# Side-chain recognition between a minibinder and a cupin domain

The target was a cupin type-2 domain-containing protein from Actinomycetes. Its binding site combined a face of β-strands, the adjoining loops and a neighboring helix. The starting design, a 64-residue minibinder, met this surface mainly through two helices.

Target sequence: MSGPDPIGVTVVRPGEGVVVTLPGFGAVFKLSGKTNGGEVSIVEHPFAVGLLTAAHRHTREDEHSIVLAGEIGFRSDDSEVVLGPGGYITKPRGQMHAMWNAGSEPGRIIEVITPGGFENYFRELGELLVEHDRDPAGTPLHELPEFGELADKYGLTYGSPEWMDDIARRYGLNPPSH

Starting binder sequence: MTERIRYKLDEYVFEVDSDGNIYFYDDDNYDGEPNYDLYFELASYYPEELFRLVKEARKELKKR

Computed backbone of the complex, before any changes:
């Protein structure tokens, strides 16, 4: 008679993944939430020297970062740490956080996102960027109406720019690519 | 077969399709499959240039 269906496997090789290219940043989707009923998504991020992410808060997802290469800084509310390869940090939903390249060489992280589905923000952002000419006055991206609406759709809240001022000065970081 | 636009950035040759998929090549490895290792090198050293070229390709391919 019928038994339970076999458990399938998903294989994503090192050279495989869906790439989304963003200003000064990017993501590679390794495990889509679609493959596991929305339980988890896994992306990877490159960290160019001087990279600083905008301070932001996820209202729906926890993020767990694993450093694959380089020295990566993490701040989540009042906690601040720099991790080398093999380091792990959990960044709970509801906390304000940012990440930066704390070293002099490029870095790379795995980002495990629970529950899954947030990778769709990066995809929709990439699509919106194709149709939009950025404001040359340097307005932060999320402050532009359609980009702010996209952030709201995915439950993102952005922090004030000065929240990272001391860290940006200490590490010589670039302003976030708005 | 999805259309692609070919670019050269530094010594790297890559192609972009209308969905933003990136197909990287070097001298001995240009069989048309994506190469994520080369993506990380470009994104690590030329992130703004990579973004500009990928955006340009996607805009052009959507017109076709």
């Amino acid at each position: 008679m019928s038994g339970p269906d076999p458990i399938g496997v998903t294989v994503v090789r090192p050279g495989e993944g869906v790439v989304v290219t963003l200003p000064g940043f990017g993501a590679v989707f390794k495990l889509s939430g679609k493959t596991n009923g929305g339980e988890v998504s896994i992306v990877e991020h490159p960290f160019a020297v001087g990279l600083l992410t905008a301070a932001h808060r996820h209202t729906r997802e926890d993020e767990h970062s694993i450093v694959l290469a380089g020295e990566i800084g993490f701040r989540s509310d009042d906690s601040e740490v720099v991790l080398g390869p093999g380091g792990y940090i959990t960044k709970p939903r509801g906390q304000m956080h940012a990440m930066w390249n704390a070293g002099s060489e490029p870095g790379r992280i795995i980002e495990v996102i629970t529950p899954g589905g947030f990778e769709n923000y990066f995809r929709e952002l990439g699509e919106l960027l194709v149709e939009h000419d950025r404001d040359p006055a340097g307005t932060p991206l999320h402050e532009l109406p359609e980009f702010g609406e996209l952030a709201d759709k995915y439950g993102l809240t952005y922090g004030s720019p000065e929240w990272m001022d001391d860290i940006a000065r200490r590490y010589g970081l670039n302003p976030p690519s708005h | 077969m999805t259309e692609r636009i070919r670019y050269k950035l530094d010594e790297y040759v890559f192609e972009v399709d209308s969905d933003g998929n990136i197909y990287f090549y070097d001298d001995d490895n240009y069989d048309g499959e994506p190469n994520y290792d080369l993506y990380f090198e470009l994104a690590s050293y030329y992130p703004e240039e990579l973004f500009r070229l990928v955006k340009e390709a996607r805009k052009e391919l959507k017109k076709r």

All structures and binding effects described here were computed, not measured. Each design was made from, and compared with, the best one so far, called the baseline. Substituted residues always belong to the binder, and the partners they touch belong to the target.

## Design 1

Pro34→Gln, Tyr39→Val and Phe51→Ser were made together. Pro34 had grazed the target's Gly15, Tyr39 had rested on Val19, Val28 and Pro46, and Phe51 on Thr21, Leu22, Pro23 and Leu129. The predicted verdict was much weaker binding. No reliable pose emerged. Removing two aromatic rings probably cost nonpolar contact, although no single substitution could be blamed.

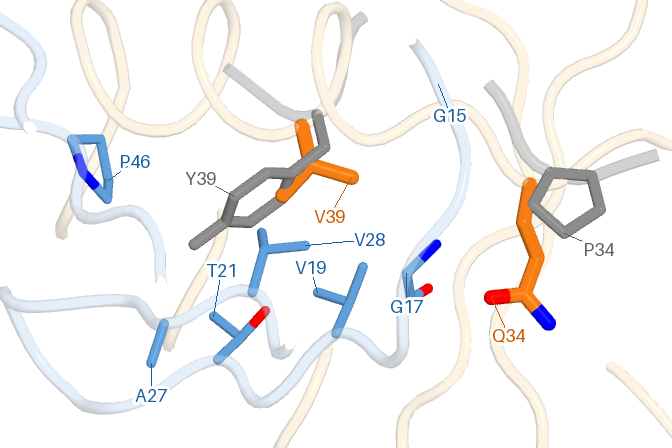
Tyr39→Val and Pro34→Gln, with old side chains gray, new ones orange and target residues, including Gly15, Val19, Val28 and Pro46, blue. These views use one predicted model apiece and draw its polar contacts as dashes; the text counts only contacts that most of the models share.

## Design 2

Pro47→Ile replaced a proline in the binder's second helix that lay against the target's Gly24 and Ala48. With this substitution, predicted binding weakened sharply, and the binder could not be placed with confidence. Isoleucine is also nonpolar, so the position probably depended on proline's compact shape or backbone restraint.

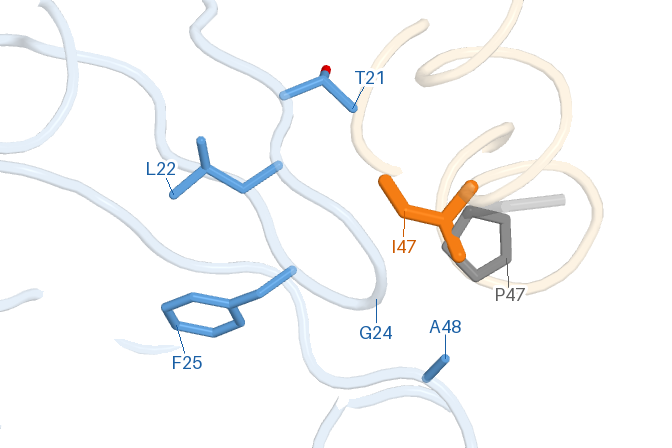
Pro47→Ile beside target Gly24, Phe25 and Ala48.

## Design 3

Pro47→Asp and Phe51→Leu altered the contact with the target's Gly24 and Ala48 and the aromatic contact with Thr21, Leu22, Pro23 and Leu129. Carrying both, the binder was impaired in modelled binding, and its pose was uncertain. A charge in place of proline, a smaller side chain at 51, or both may have been responsible.

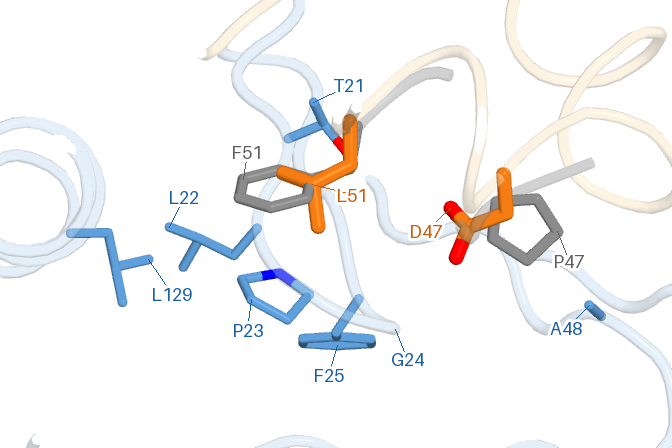
Phe51→Leu and Pro47→Asp near target Leu22, Pro23, Gly24, Ala48 and Leu129.

## Design 4

This design combined Ala43→Asn, Lys55→Glu and Lys62→Arg. Ala43 had touched the target's Pro46, Lys55 had lain on Val130 and hydrogen-bonded to the backbone of Leu129 and His132, and Lys62 had skimmed Val130 and Glu131. The set was computed to be roughly binding-neutral, and the baseline stayed.

Asn43 gained hydrogen bonds to the backbone of target Gly24 and Phe25. Glu55 kept only the Val130 contact, and Arg62 found no lasting partner. Gains and losses may have cancelled.

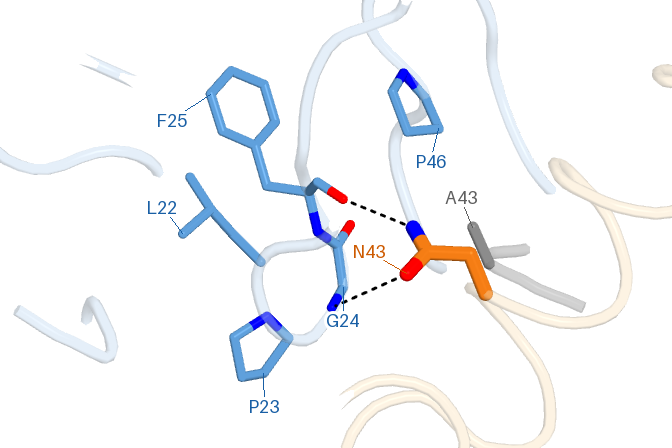
Ala43→Asn near target Gly24, Phe25 and Pro46.

## Design 5

Pro47→His changed only the residue facing the target's Gly24 and Ala48. Applied to the baseline, it disfavored predicted binding and gave no dependable pose. Like isoleucine, histidine is larger than proline and leaves the backbone freer, so either crowding or lost rigidity could explain the result.

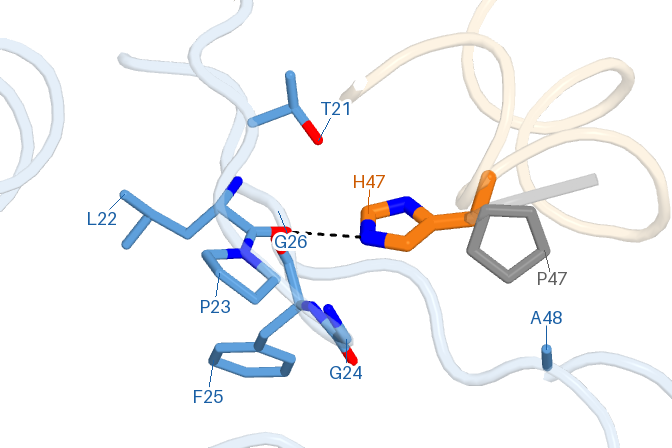
Pro47→His near target Pro23, Gly24, Phe25 and Ala48.

## Design 6

Ser44→Phe accompanied Phe51→Val. Ser44 had touched the target's Pro106, while Phe51 had covered the patch around Leu22 and Leu129. The computed verdict was a large loss of binding, with no trustworthy pose. Phenylalanine may have crowded position 44, or valine may have been too short to replace the ring at 51.

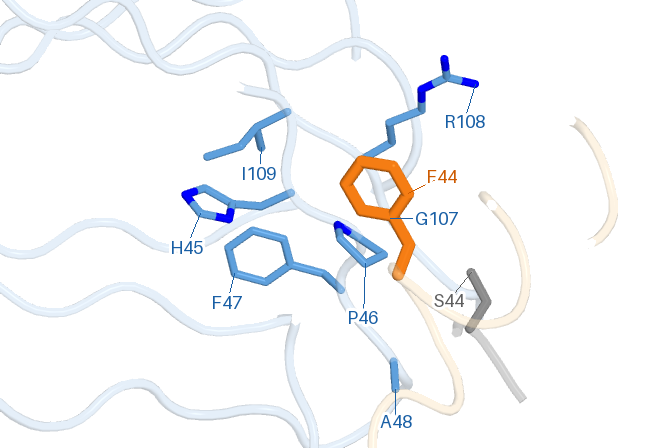
Ser44→Phe, laid onto the earlier design's pose, near target Pro46, Phe47, Ala48 and Arg108.

## Design 7

Tyr36→Phe, Ala43→Asn and Phe51→Asp came together. Tyr36 had touched the target's Gly15 and Val28 and hydrogen-bonded to Glu44, Ala43 had met Pro46, and Phe51 had covered its largely nonpolar patch. With these substitutions, predicted binding weakened, and the pose was unresolved. Asn43 had been tolerated in design 4, so the lost hydroxyl at 36 or the charge at 51 seemed likelier causes.

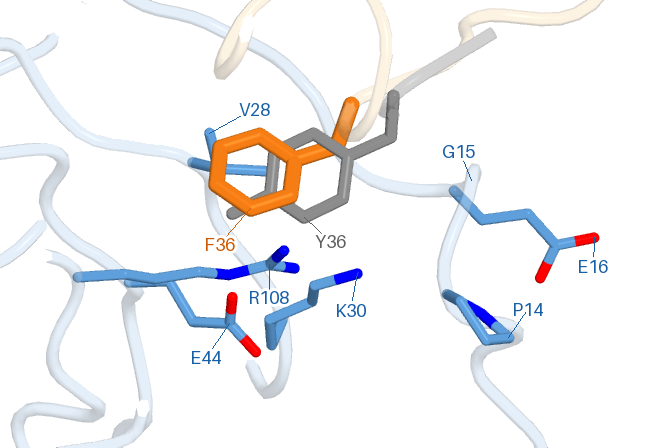
Tyr36→Phe near target Gly15, Val28, Lys30 and Glu44.

## Design 8

Tyr39→Trp enlarged the ring that rested on the target's Val19, Val28 and Pro46. Carrying it, the binder was improved in predicted binding and became the baseline.

Trp39 kept those partners, reached Gly26 and Ala27, and hydrogen-bonded to Thr21. Elsewhere, binder Lys59 formed a salt bridge with target Asp133. The broad indole probably covered the strand face more fully while supplying a well-placed hydrogen-bond donor.

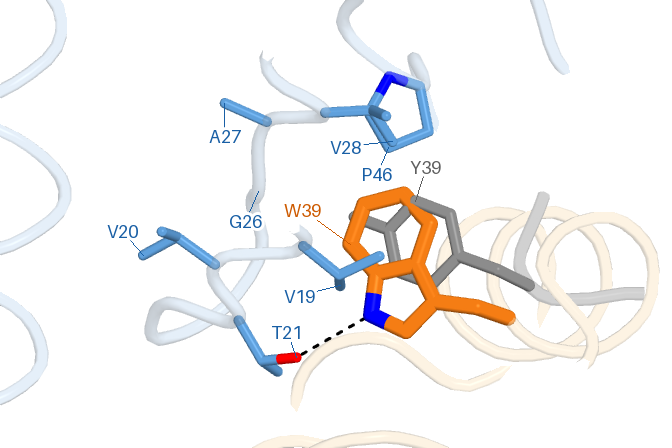
Tyr39→Trp against target Val19, Thr21, Gly26, Ala27, Val28 and Pro46.

## Design 9

Phe40→Leu removed a ring that had contacted the target's Val28, Glu44, His45, Pro46 and Arg108. For this binder, the substitution helped modelled binding and was carried forward.

Leu40 retained only the Arg108 contact, so the contacts did not explain the gain. A smaller neighbor may have accommodated Trp39 more comfortably.

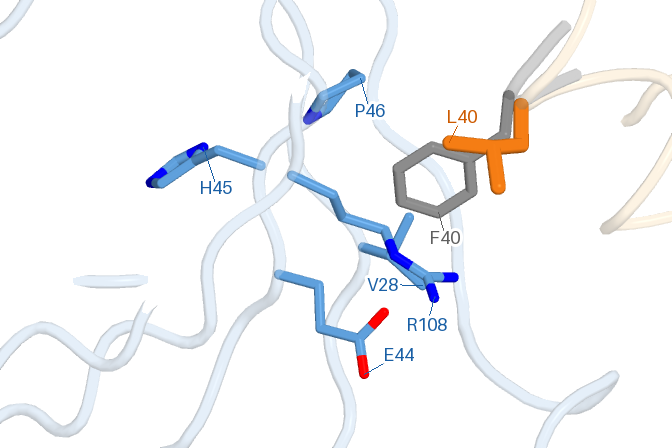
Phe40→Leu near target Val28, Glu44, His45, Pro46 and Arg108.

## Design 10

Tyr36→Thr was paired with Phe51→Tyr. Tyr36 had still touched the target's Gly15 and Val28 and bonded to Glu44, while Phe51 had lain on Thr21, Leu22, Pro23 and Leu129. Applied to the baseline, the pair favored predicted binding, and both were kept.

Thr36 nestled against target Gly15, Glu16, Gly17, Val19 and Val28, hydrogen-bonding to the backbone of Gly15 and Glu16. Binder Asp37 also bonded to the Gly15 backbone, and Tyr51 preserved phenylalanine's contacts. A short polar residue may have let the helix approach the loop more closely, but neither substitution was tested alone.

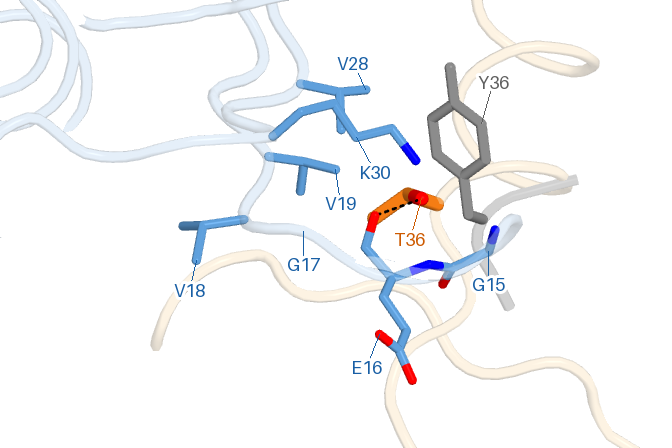
Tyr36→Thr beside target Gly15, Glu16, Gly17, Val19 and Val28.

## Design 11

Pro34→Met altered a loop residue that only brushed the target's Gly15. The computed verdict was improved binding, making this the baseline.

Met34 remained peripheral, but binder Thr36 gained a hydrogen bond to target Lys30, and binder Asp37 a salt bridge with target Arg108. The benefit was probably indirect, with a freer loop letting the adjoining helix settle.

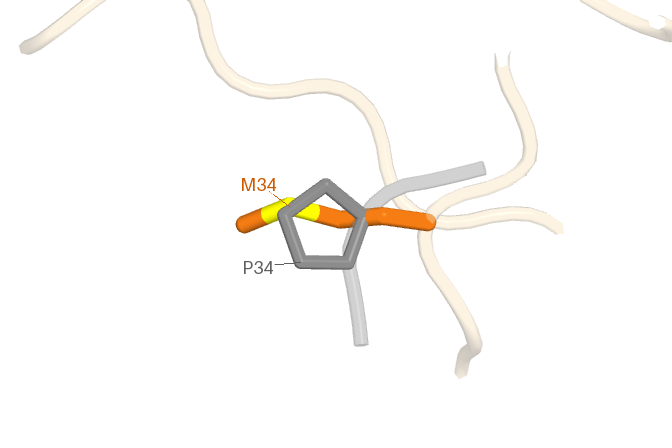
Pro34→Met, with no target residue close enough to be drawn.

## Design 12

Glu48→Asp, Arg52→Lys and Lys55→Arg each preserved charge. Glu48 had bonded to the backbone of the target's Gly24, and Lys55 to that of Leu129 and His132, while Arg52 had no persistent partner. With these substitutions, predicted binding held about steady, and none was adopted.

The backbone bonds survived, and Arg55 added a salt bridge with target Asp133. Such pairs, when exposed to water, often contribute little.

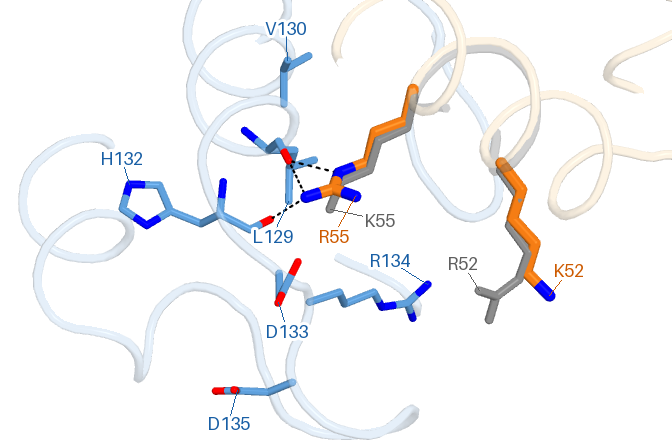
Lys55→Arg and Arg52→Lys, with target Leu129, His132 and Asp133.

## Design 13

This design combined Asn35→Gln, Asp37→Glu and Lys62→Ile. Asn35 had grazed the target's Gly15, Asp37 had bonded to the Gly15 backbone and paired with Arg108, and Lys62 had lain on Val130. Carrying all three, the binder was impaired in computed binding.

Glu37 kept the salt bridge but lost the backbone bond and approached the like charge of target Glu44. Gln35 stayed marginal, Ile62 shifted to Arg134, and binder Thr36 lost its bond to Lys30. The longer acid plausibly disturbed this polar network, though its effect was not isolated.

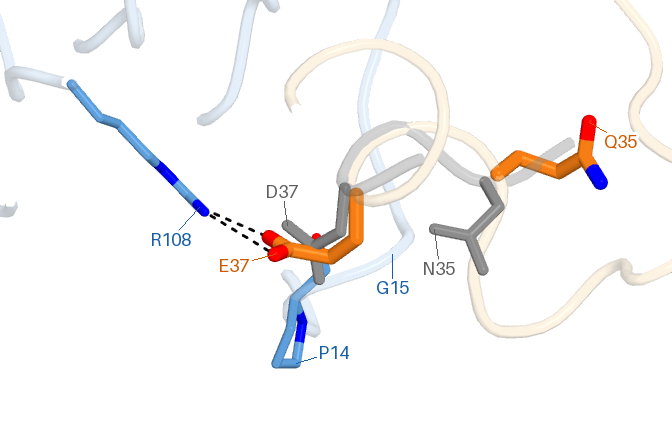
Asp37→Glu and Asn35→Gln near target Pro14, Gly15 and Arg108.

## Design 14

Ile22→Val shortened a strand residue that by then made only glancing contact with the target's Thr21. The substitution was predicted to be essentially binding-neutral and was not retained. Val22 just reached Val19, suggesting that this position contributed little.

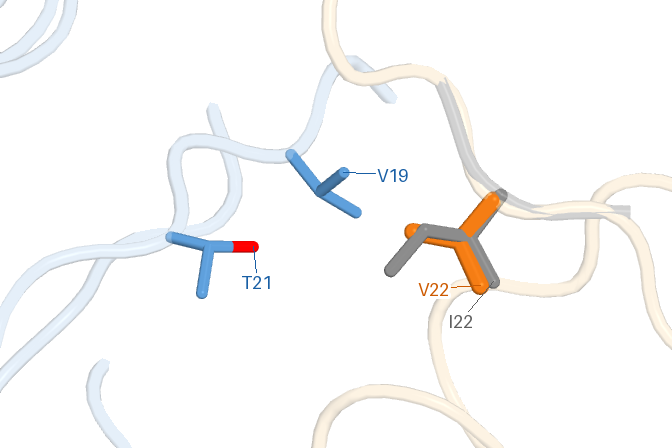
Ile22→Val near target Val19 and Thr21.

## Design 15

Arg58→Gln replaced a residue that had paired with the target's Glu127 and leaned on Val130. Applied to the baseline, it left modelled binding about the same, and Arg58 stayed. Gln58 kept the Val130 contact without the salt bridge, which therefore seemed dispensable.

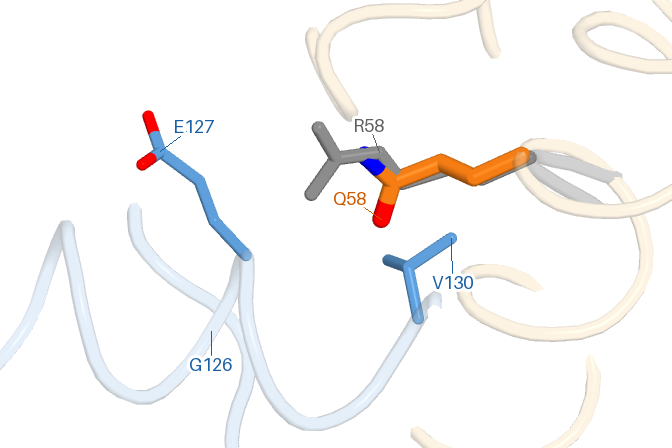
Arg58→Gln beside target Gly126, Glu127 and Val130.

## Design 16

Ala43→Tyr, Leu50→Gln and Arg52→Gln were made together. Ala43 had touched the target's Pro46 and Leu50 its Thr21, whereas Arg52 had no regular partner. The predicted verdict was far poorer binding, with no credible pose. Tyrosine may have been too bulky at 43, or glutamine too polar at 50.

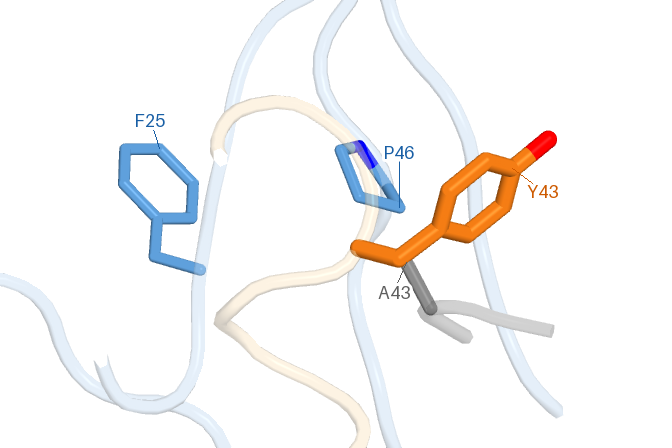
Ala43→Tyr, laid onto the earlier design's pose, near target Phe25 and Pro46.

## Design 17

Asn21→Gln, Tyr30→Pro and Lys62→Arg came together. Neither Asn21 nor Tyr30 had a consistent partner, and Lys62 had rested on the target's Val130. With these substitutions, predicted binding improved, and all were kept.

Gln21 reached target Val18 and hydrogen-bonded to the Val19 backbone. Arg62 added a salt bridge with Glu127, while Pro30 stayed clear of the target. Longer reach at the edges may have helped, but the credit could not be divided, and Arg62 had made no such bridge in design 4.

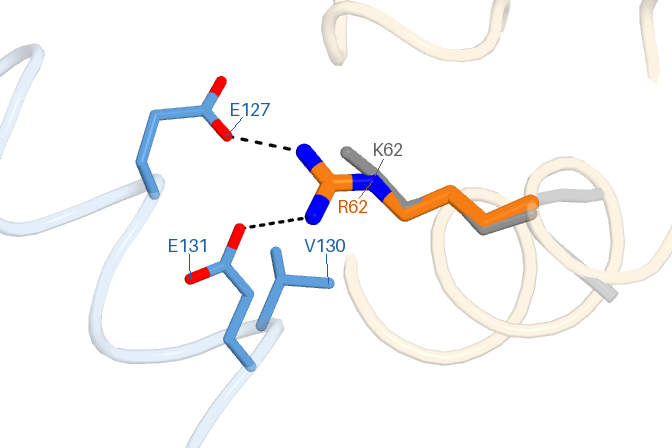
Lys62→Arg beside target Glu127, Val130 and Glu131.

## What the predictions favor

Design 17 was the best overall, with a confidently modelled interface and far better predicted binding than the start. It carried Asn21→Gln, Tyr30→Pro, Pro34→Met, Tyr36→Thr, Tyr39→Trp, Phe40→Leu, Phe51→Tyr and Lys62→Arg.

Final binder sequence: MTERIRYKLDEYVFEVDSDGQIYFYDDDNPDGEMNTDLWLELASYYPEELYRLVKEARKELRKR

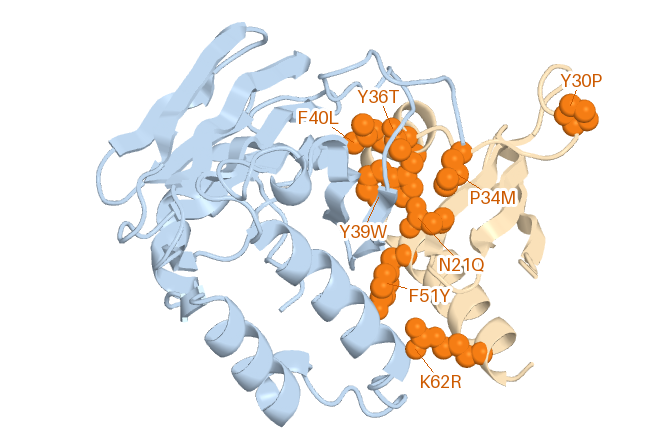
The final complex, with the target pale blue, the binder pale orange and side chains differing from the start as orange spheres.

The predictions favored a broad aromatic, tryptophan, at binder position 39 over the target's Val19, Val28 and Pro46, with leucine beside it at 40. They also favored proline at 47 against target Gly24 and Ala48, and phenylalanine or tyrosine at 51 over target Leu22 and Pro23.

At the target's Gly15 loop, the preferred arrangement had short polar side chains, binder Thr36 and Asp37, preceded by methionine rather than proline at 34. At the edges, binder Gln21 and Arg62 accompanied a predicted gain, while positions 22, 48, 55 and 58 tolerated the replacements tried.

The clearest change to avoid was replacing binder Pro47. Non-aromatic residues at 51, bulky rings at 43 or 44, valine at 39, glutamine at 50 and a longer acid at 37 also accompanied weaker predicted binding, though only in combination with other substitutions.